Engineer: The target is a bacterial cysteine-rich CPCC domain-containing protein.

Target sequence: MGNTKLCCACAAPLTPDFVGPNPNCCRHCTDEQGNVRPRETIQAGLAQWFRTWQPNLDDETAMVRAEHYMKAMPHWA

Starting nanobody, numbered sequentially: QVQLQESGGGLVQAGGSLRLSCAASGSISSFIFIDWDRQAPGKQRELVATIYSNGRLHYADSVKGRFTISRDNAKNTVYLQMNSLKPEDTAVYYCNAFRPSYDSFGKNYWGQGTQVTVSS

The two are predicted to dock like this:
Amino acid sequence: MGNTKLCCACAAPLTPDFVGPNPNCCRHCTDEQGNVRPRETIQAGLAQWFRTWQPNLDDETAMVRAEHYMKAMPHWA
Amino acid sequence: QVQLQESGGGLVQAGGSLRLSCAASGSISSFIFIDWDRQAPGKQRELVATIYSNGRLHYADSVKGRFTISRDNAKNTVYLQMNSLKPEDTAVYYCNAFRPSYDSFGKNYWGQGTQVTVSS
Repeated sequence: MGNTKLCCACAAPLTPDFVGPNPNCCRHCTDEQGNVRPRETIQAGLAQWFRTWQPNLDDETAMVRAEHYMKAMPHWA
Repeated sequence: QVQLQESGGGLVQAGGSLRLSCAASGSISSFIFIDWDRQAPGKQRELVATIYSNGRLHYADSVKGRFTISRDNAKNTVYLQMNSLKPEDTAVYYCNAFRPSYDSFGKNYWGQGTQVTVSS
């Protein structure tokens, strides 16, 4: 029995702060109907997340890094 | 609990070459990417080169054509071959690796760094 289920689109832990209308995806990766947001939208959010902890990461590099991160996720594989 | 250890730094004349190694205490095949970063005195750490799990490479513009990142999965080691070194390449070089984690978005692992000094 696992401790924490992960978002299929971004691997965020599905704790109460992240749960949304889709049981397999976090609220940041889904719209109000539980549909996974467009790839480009999620990629941009992950790119910004990578920039918050990687010093001097430019926009282009952050987007490429997010692309590779997403390819490791079940939803985008 | 993977530990990374850089080695291969030192003092070299401009135009010279060095090869840095980043040895991991565990398998490197599970990381989504492995970076070499550098930090010169008084400056922020900057990305130098990346190797992704699928073999795709990235280089900072300042090192393209001079530096080559590579990996040896059997030895759990990533390398940075640095050719045509310039005084501007003087910095502490760090390896860092990233992978997803069951408990979080992912986990980033850093080495202690190795000093590279390029004299003119």

Analyst: All structures and binding outcomes here are computed estimates, and none has been measured.

Engineer: What does N54D/P100L, in the nanobody's CDR2 and CDR3, do?

Analyst: The starting design has no reliable placement, so neither old residue has known partners. The pair is predicted to improve binding and becomes the reference. L100 rests against the target's Y69 and M73, while D54 grazes its H68 and K71. Leucine plausibly suits that hydrophobic patch and aspartate the nearby lysine, but their effects cannot be separated.

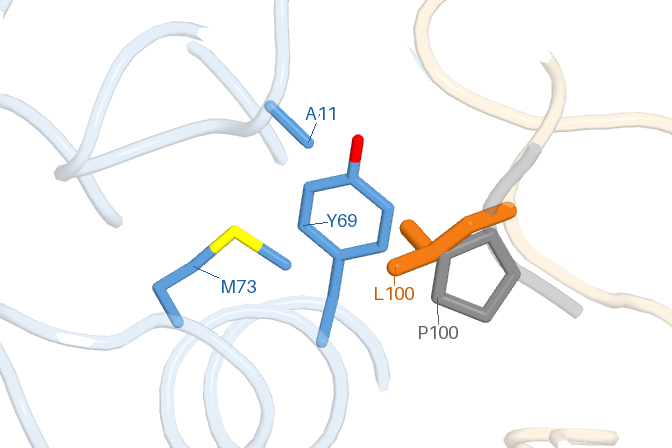
P100L is shown by the target's A11, Y69 and M73, with the old side chain gray, the new one orange and target residues blue. In every panel, a dashed line is a polar contact in that particular model; the description keeps to bonds found in a majority of the models.

Engineer: How about I32V/Y52K?

Analyst: I32 in CDR1 lies against the target's H68 and Y69, and Y52 in CDR2 covers its V64, R65 and H68. This mutant is predicted to impair binding severely, leaving no dependable pose. Valine may leave a gap, and lysine trades a broad ring for a positive charge beside R65. Either could be responsible.

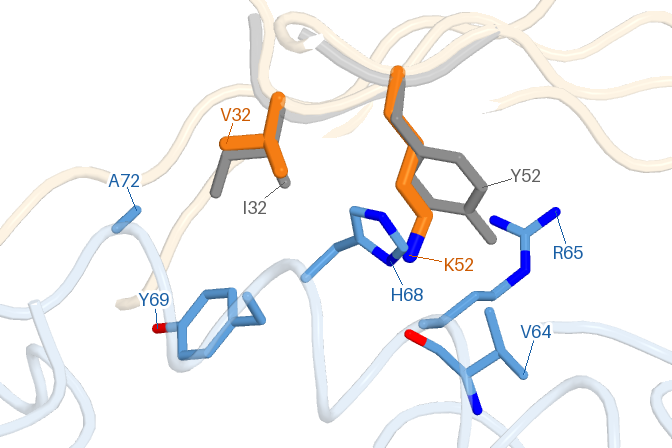
I32V/Y52K is overlaid on the reference pose near the target's V64, R65, H68 and Y69.

Engineer: And F33K/F98M?

Analyst: F33 in CDR1 meets the target's F50 and R65, while F98 in CDR3 nestles among its W49, F50, W53 and Y69. The swaps are predicted to be very harmful, and the placement becomes uncertain. This aromatic surface probably favors rigid rings over flexible chains, and lysine may also repel R65.

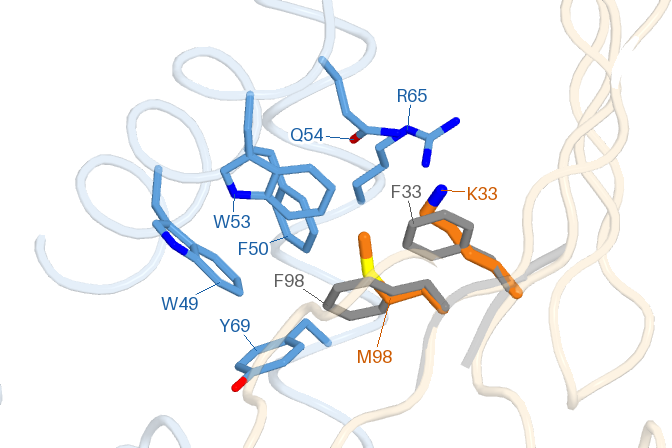
F33K/F98M is overlaid on the reference pose near the target's W49, F50, W53, R65 and Y69.

Engineer: What happens with N108Y alone?

Analyst: N108 in CDR3 leans on the target's W53. Tyrosine is predicted to be helpful and is carried forward. It contacts the target's F50, W53 and Q54 and hydrogen-bonds to Q54, so a larger, less polar side chain seems to suit this spot. Elsewhere, the nanobody's D35 gains a hydrogen bond to Q54 and its L47 reaches the target's L57, though its F98 loses W53.

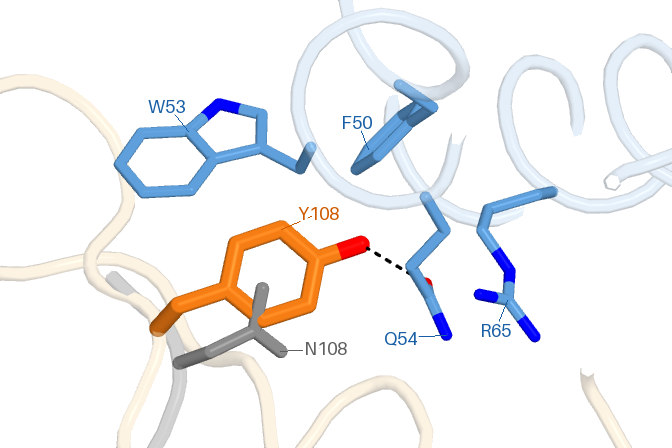
N108Y appears with the target's F50, W53, Q54 and R65.

Engineer: Where does R56L/D103R/S104G/Y108M lead?

Analyst: R56 in CDR2 lies along the target's V64 and H68. In CDR3, D103 brushes the target's T4 and L6, S104 brushes its L6 and A11, and Y108 has the contacts just described. The combination is predicted to improve binding and becomes the reference.

L56 now only skims V64 and H68, R103 skims the target's M1, L6 and P13, and G104 skims L6, A11 and P13. M108 keeps only W53, and the nanobody's L47 lets go of L57. However, its F105 gains a backbone-to-backbone hydrogen bond with A11. Glycine may let the loop settle into that bond, but no single swap can take the credit.

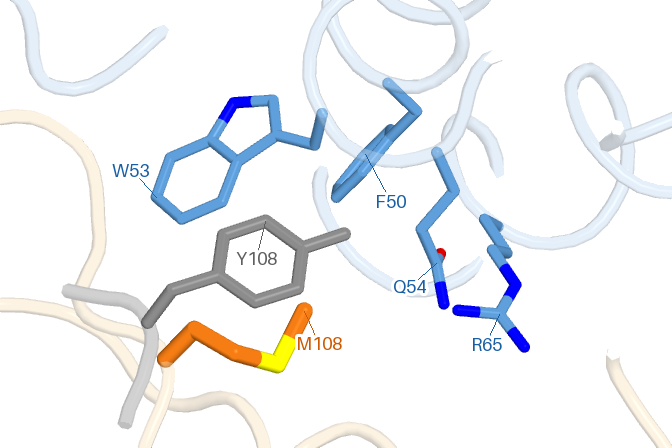
Y108M appears with the target's F50, W53, Q54 and R65.

Engineer: What if that glycine changes, with G104K?

Analyst: G104 has only those light contacts with the target's L6, A11 and P13. Lysine is predicted to impair binding. It still grazes L6 and A11, but neighboring F105 loses its backbone bond. The nanobody's M108 gains the target's Q54, and its W110 gains W53 and Q54, without making up the difference. The loop may need glycine's conformational freedom to align that bond.

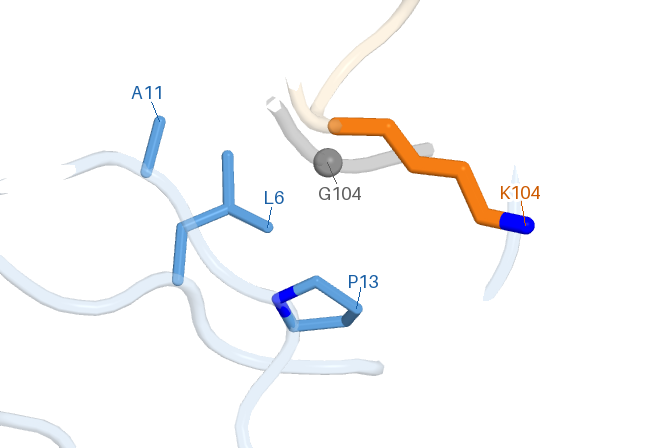
G104K is drawn beside the target's L6, A11 and P13.

Engineer: How does Y52E/R103K fare?

Analyst: Y52 spans the target's V64, R65 and H68, while R103 just reaches its M1, L6 and P13. The mutant is predicted to be very harmful, with no trustworthy pose. Since R103K is a conservative change at the edge, losing tyrosine is the likelier cause. Mutants with either charge at 52 fare badly, suggesting that the ring's surface matters more than a charge complementary to R65.

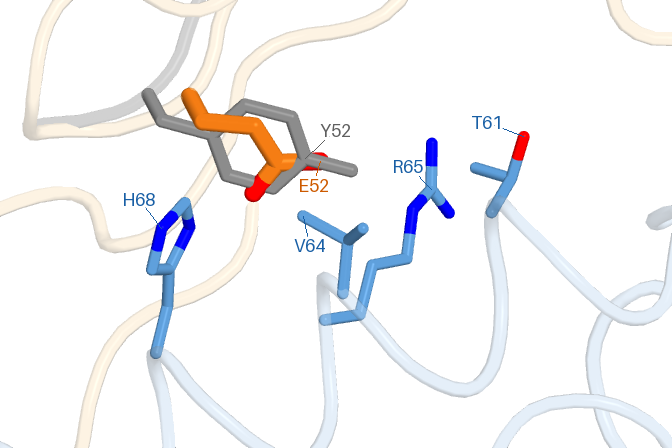
Y52E is drawn beside the target's T61, V64, R65 and H68.

Engineer: What about F33G/G104S?

Analyst: F33 sits against the target's F50 and R65, and G104 skims its L6, A11 and P13. Together the swaps are predicted to impair binding sharply, and no clear placement remains. Earlier references hold a pose with serine at 104, so suspicion falls mainly on the hole left by removing F33's ring.

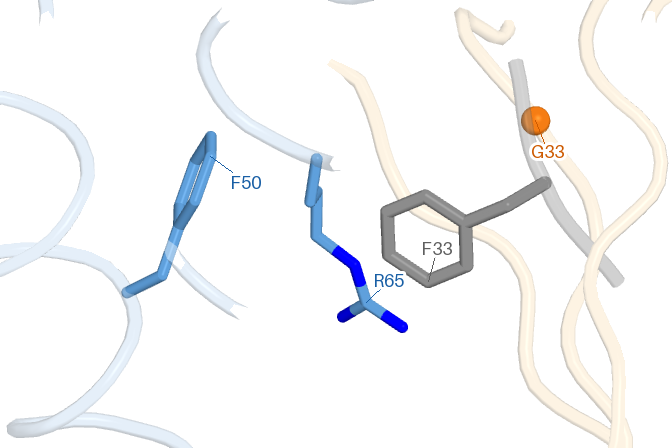
F33G is shown with the target's F50 and R65.

Engineer: And S53N/K107D?

Analyst: S53 in CDR2 grazes the target's H68, and K107 in CDR3 has no consistent partner. This pair is predicted to be helpful and joins the reference. N53 still only grazes H68, D107 also lacks a partner, and the framework's W110 gains contact with the target's Q54. The swapped residues' contacts do not explain the gain.

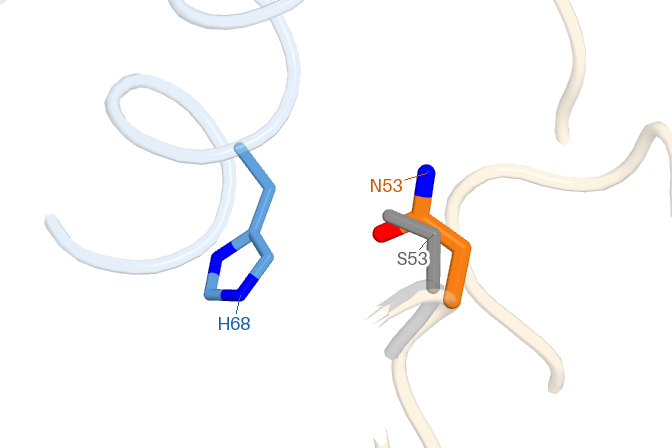
S53N is shown with the target's H68.

Engineer: What comes of D54N/S101G/R103P/M108N?

Analyst: In the reference, D54 rests on and hydrogen-bonds to the target's H68, and forms a salt bridge with its K71. In CDR3, S101 brushes the target's L6, R103 brushes L6 and P13, and M108 lies against W53. The set is predicted to be severely harmful and cannot be placed reliably. Asparagine at 54 removes the salt bridge's negative charge, asparagine at 108 offers less hydrophobic surface, and glycine and proline could reshape CDR3. Any of these may contribute.

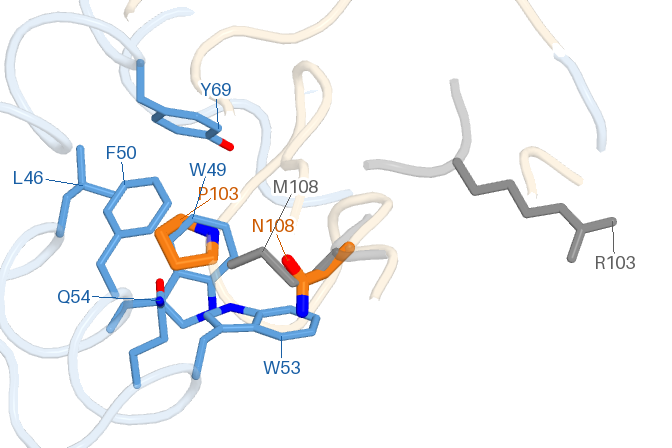
R103P/M108N is overlaid on the reference pose near the target's W49, F50, W53, Q54 and Y69.

Engineer: What does F105V do by itself?

Analyst: Besides its backbone bond to the target's A11, F105 fits against A12, P13, F18 and W49. Valine is predicted to impair binding greatly. It retains the bond and the A12 and W49 contacts, but loses P13 and F18. Being hydrophobic is apparently not enough, because the side chain must also reach across this pocket.

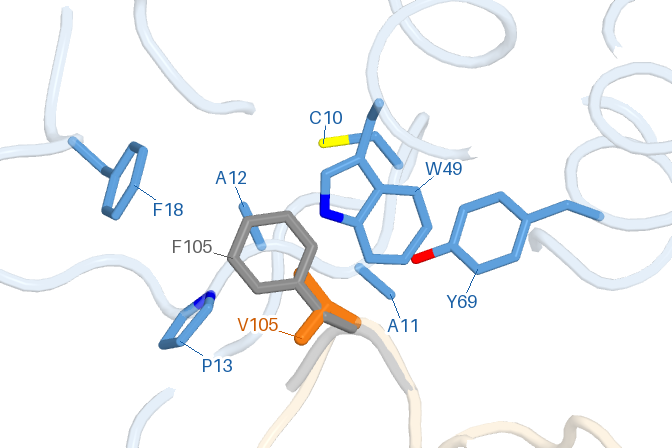
F105V is seen among the target's A11, A12, P13, F18 and W49.

Engineer: How about T50A/G106R?

Analyst: T50 in CDR2 hydrogen-bonds to the target's R65, and G106 in CDR3 lightly touches its W49 and W53. The mutant is predicted to be very harmful. A50 merely grazes R65, although the nanobody's Y52 gains a hydrogen bond to it. R106 presses against the target's A12, W49 and Y69, while F105 loses its A11 bond and A12 contact, and framework D37 loses a hydrogen bond to the target's Q54. Arginine may crowd the loop out of position, but losing threonine's hydroxyl could matter too.

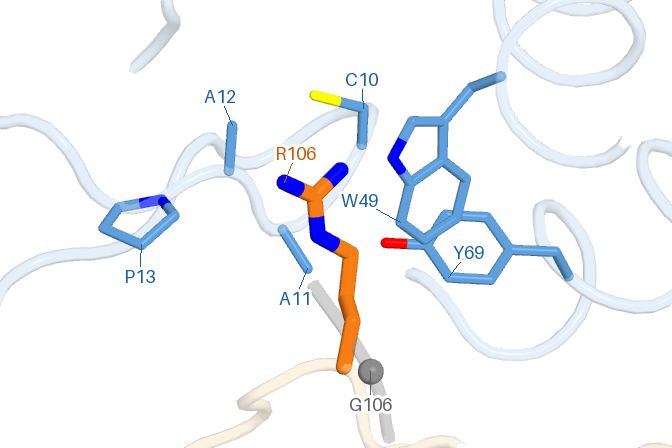
G106R is seen among the target's A11, A12, P13, W49 and Y69.

Engineer: And F98L?

Analyst: F98 now contacts the target's W49, F50 and Y69. Leucine is predicted to impair binding heavily. It keeps F50 and Y69 but misses W49, and the nanobody's W110 slips away from the target's Q54. This isolated swap suggests that the aromatic cluster needs the reach and flat face of a ring, which also fits the earlier methionine mutant.

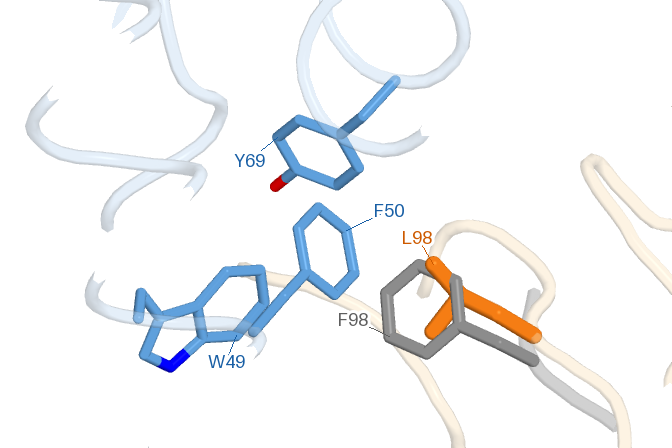
F98L appears with the target's W49, F50 and Y69.

Engineer: What happens with F33G/Y52H?

Analyst: Both old rings flank the target's R65, with F33 also on F50 and Y52 on V64 and H68. The pair is predicted to be highly harmful, leaving the pose unresolved. Histidine is smaller and more polar than tyrosine, but F33G also appears in another poor mutant, so histidine cannot be judged separately.

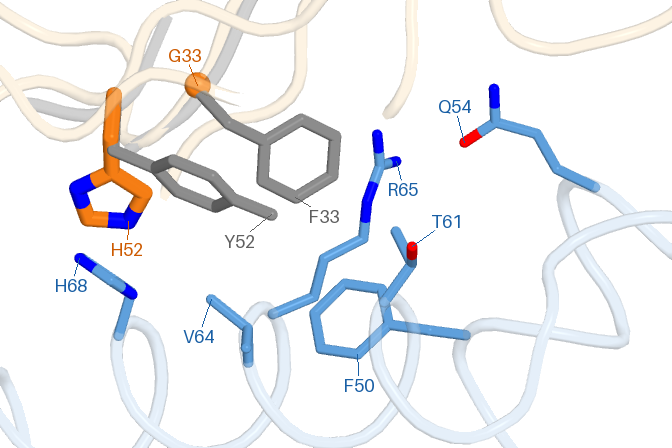
F33G/Y52H is overlaid on the reference pose near the target's F50, V64, R65 and H68.

Engineer: What about F105Y?

Analyst: F105 bonds to the target's A11 through its backbone and touches A12, P13, F18 and W49. Tyrosine is predicted to impair binding, though less than valine. It preserves all of these except F18. The ring probably fills most of the pocket, while the added hydroxyl fits its nonpolar end poorly.

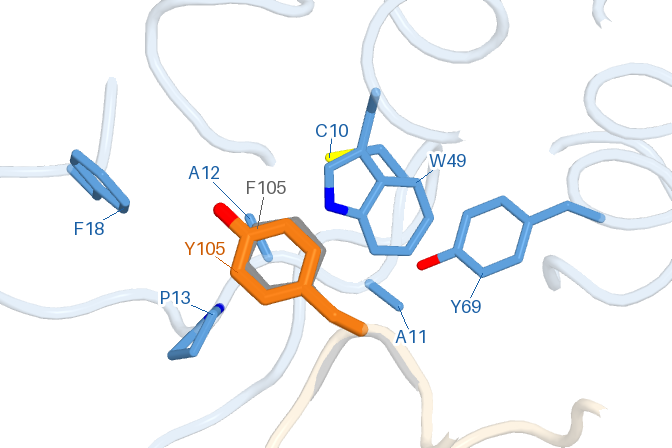
F105Y is drawn among the target's A11, A12, P13, F18 and W49.

Engineer: How does L100P/D107K turn out?

Analyst: L100 lies against the target's Y69 and M73, while D107 has no regular partner. Restoring these starting residues is predicted to be harmful. P100 only brushes the target's A72, and K107 remains without a partner. Lost hydrophobic contact at 100 is the visible explanation, though the charge reversal may contribute.

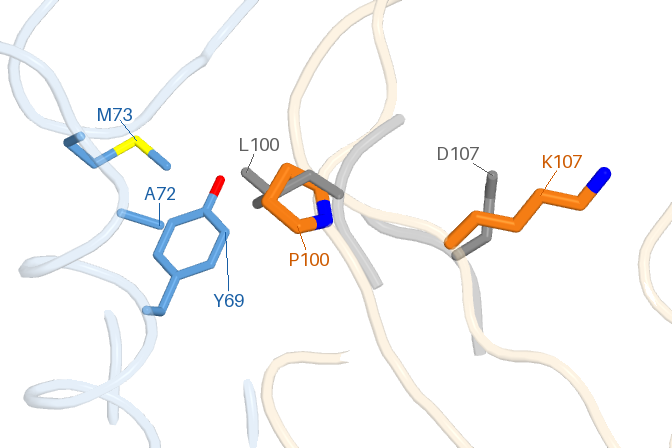
L100P/D107K is drawn with the target's Y69, A72 and M73.

Engineer: Which design is best overall?

Analyst: It is the reference carrying S53N/N54D/R56L/P100L/D103R/S104G/K107D/N108M. It has a confidently modelled interface and is predicted to bind far better than the start.

Final sequence: QVQLQESGGGLVQAGGSLRLSCAASGSISSFIFIDWDRQAPGKQRELVATIYNDGLLHYADSVKGRFTISRDNAKNTVYLQMNSLKPEDTAVYYCNAFRLSYRGFGDMYWGQGTQVTVSS

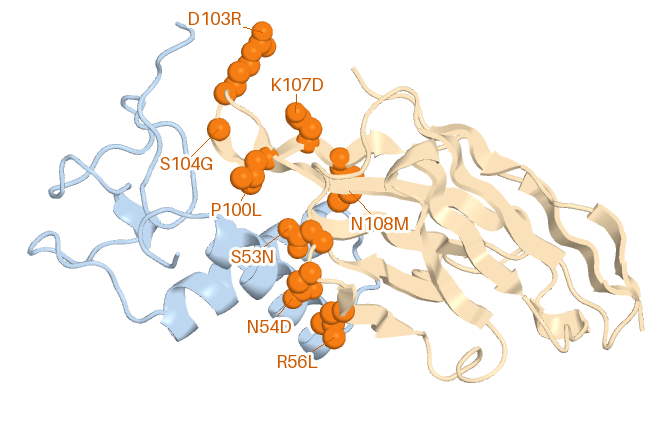
The final complex has the target in pale blue, the nanobody in pale orange and side chains that differ from the start as orange spheres.

Engineer: What does this target want from a binder?

Analyst: The predictions favor aromatic and hydrophobic cover for its helical face and adjoining loop. Single swaps give the clearest support to phenylalanine at nanobody position 98, against the target's W49, F50 and Y69, and at 105, against its A12, P13, F18 and W49. Glycine is favored at 104, probably to support the backbone bond to A11. Combined swaps support keeping the nanobody's I32, F33 and Y52 along the target's F50 and V64 to Y69, L100 on Y69 and M73, and a sizable, largely nonpolar residue at 108 on W53.

Polar contacts complete the modelled interface. The nanobody's D54 pairs with the target's H68 and K71, its D35 and T50 with R65, and its D35 and D37 with Q54. Its framework Q44, R45, L47 and W110 meet the target's Q54, N56 and L57, although these framework positions are untested.

The predictions argue against shrinking the nanobody's central rings or replacing them with charges, adding a hydroxyl at 105, and placing long side chains at 104 or, less certainly, 106.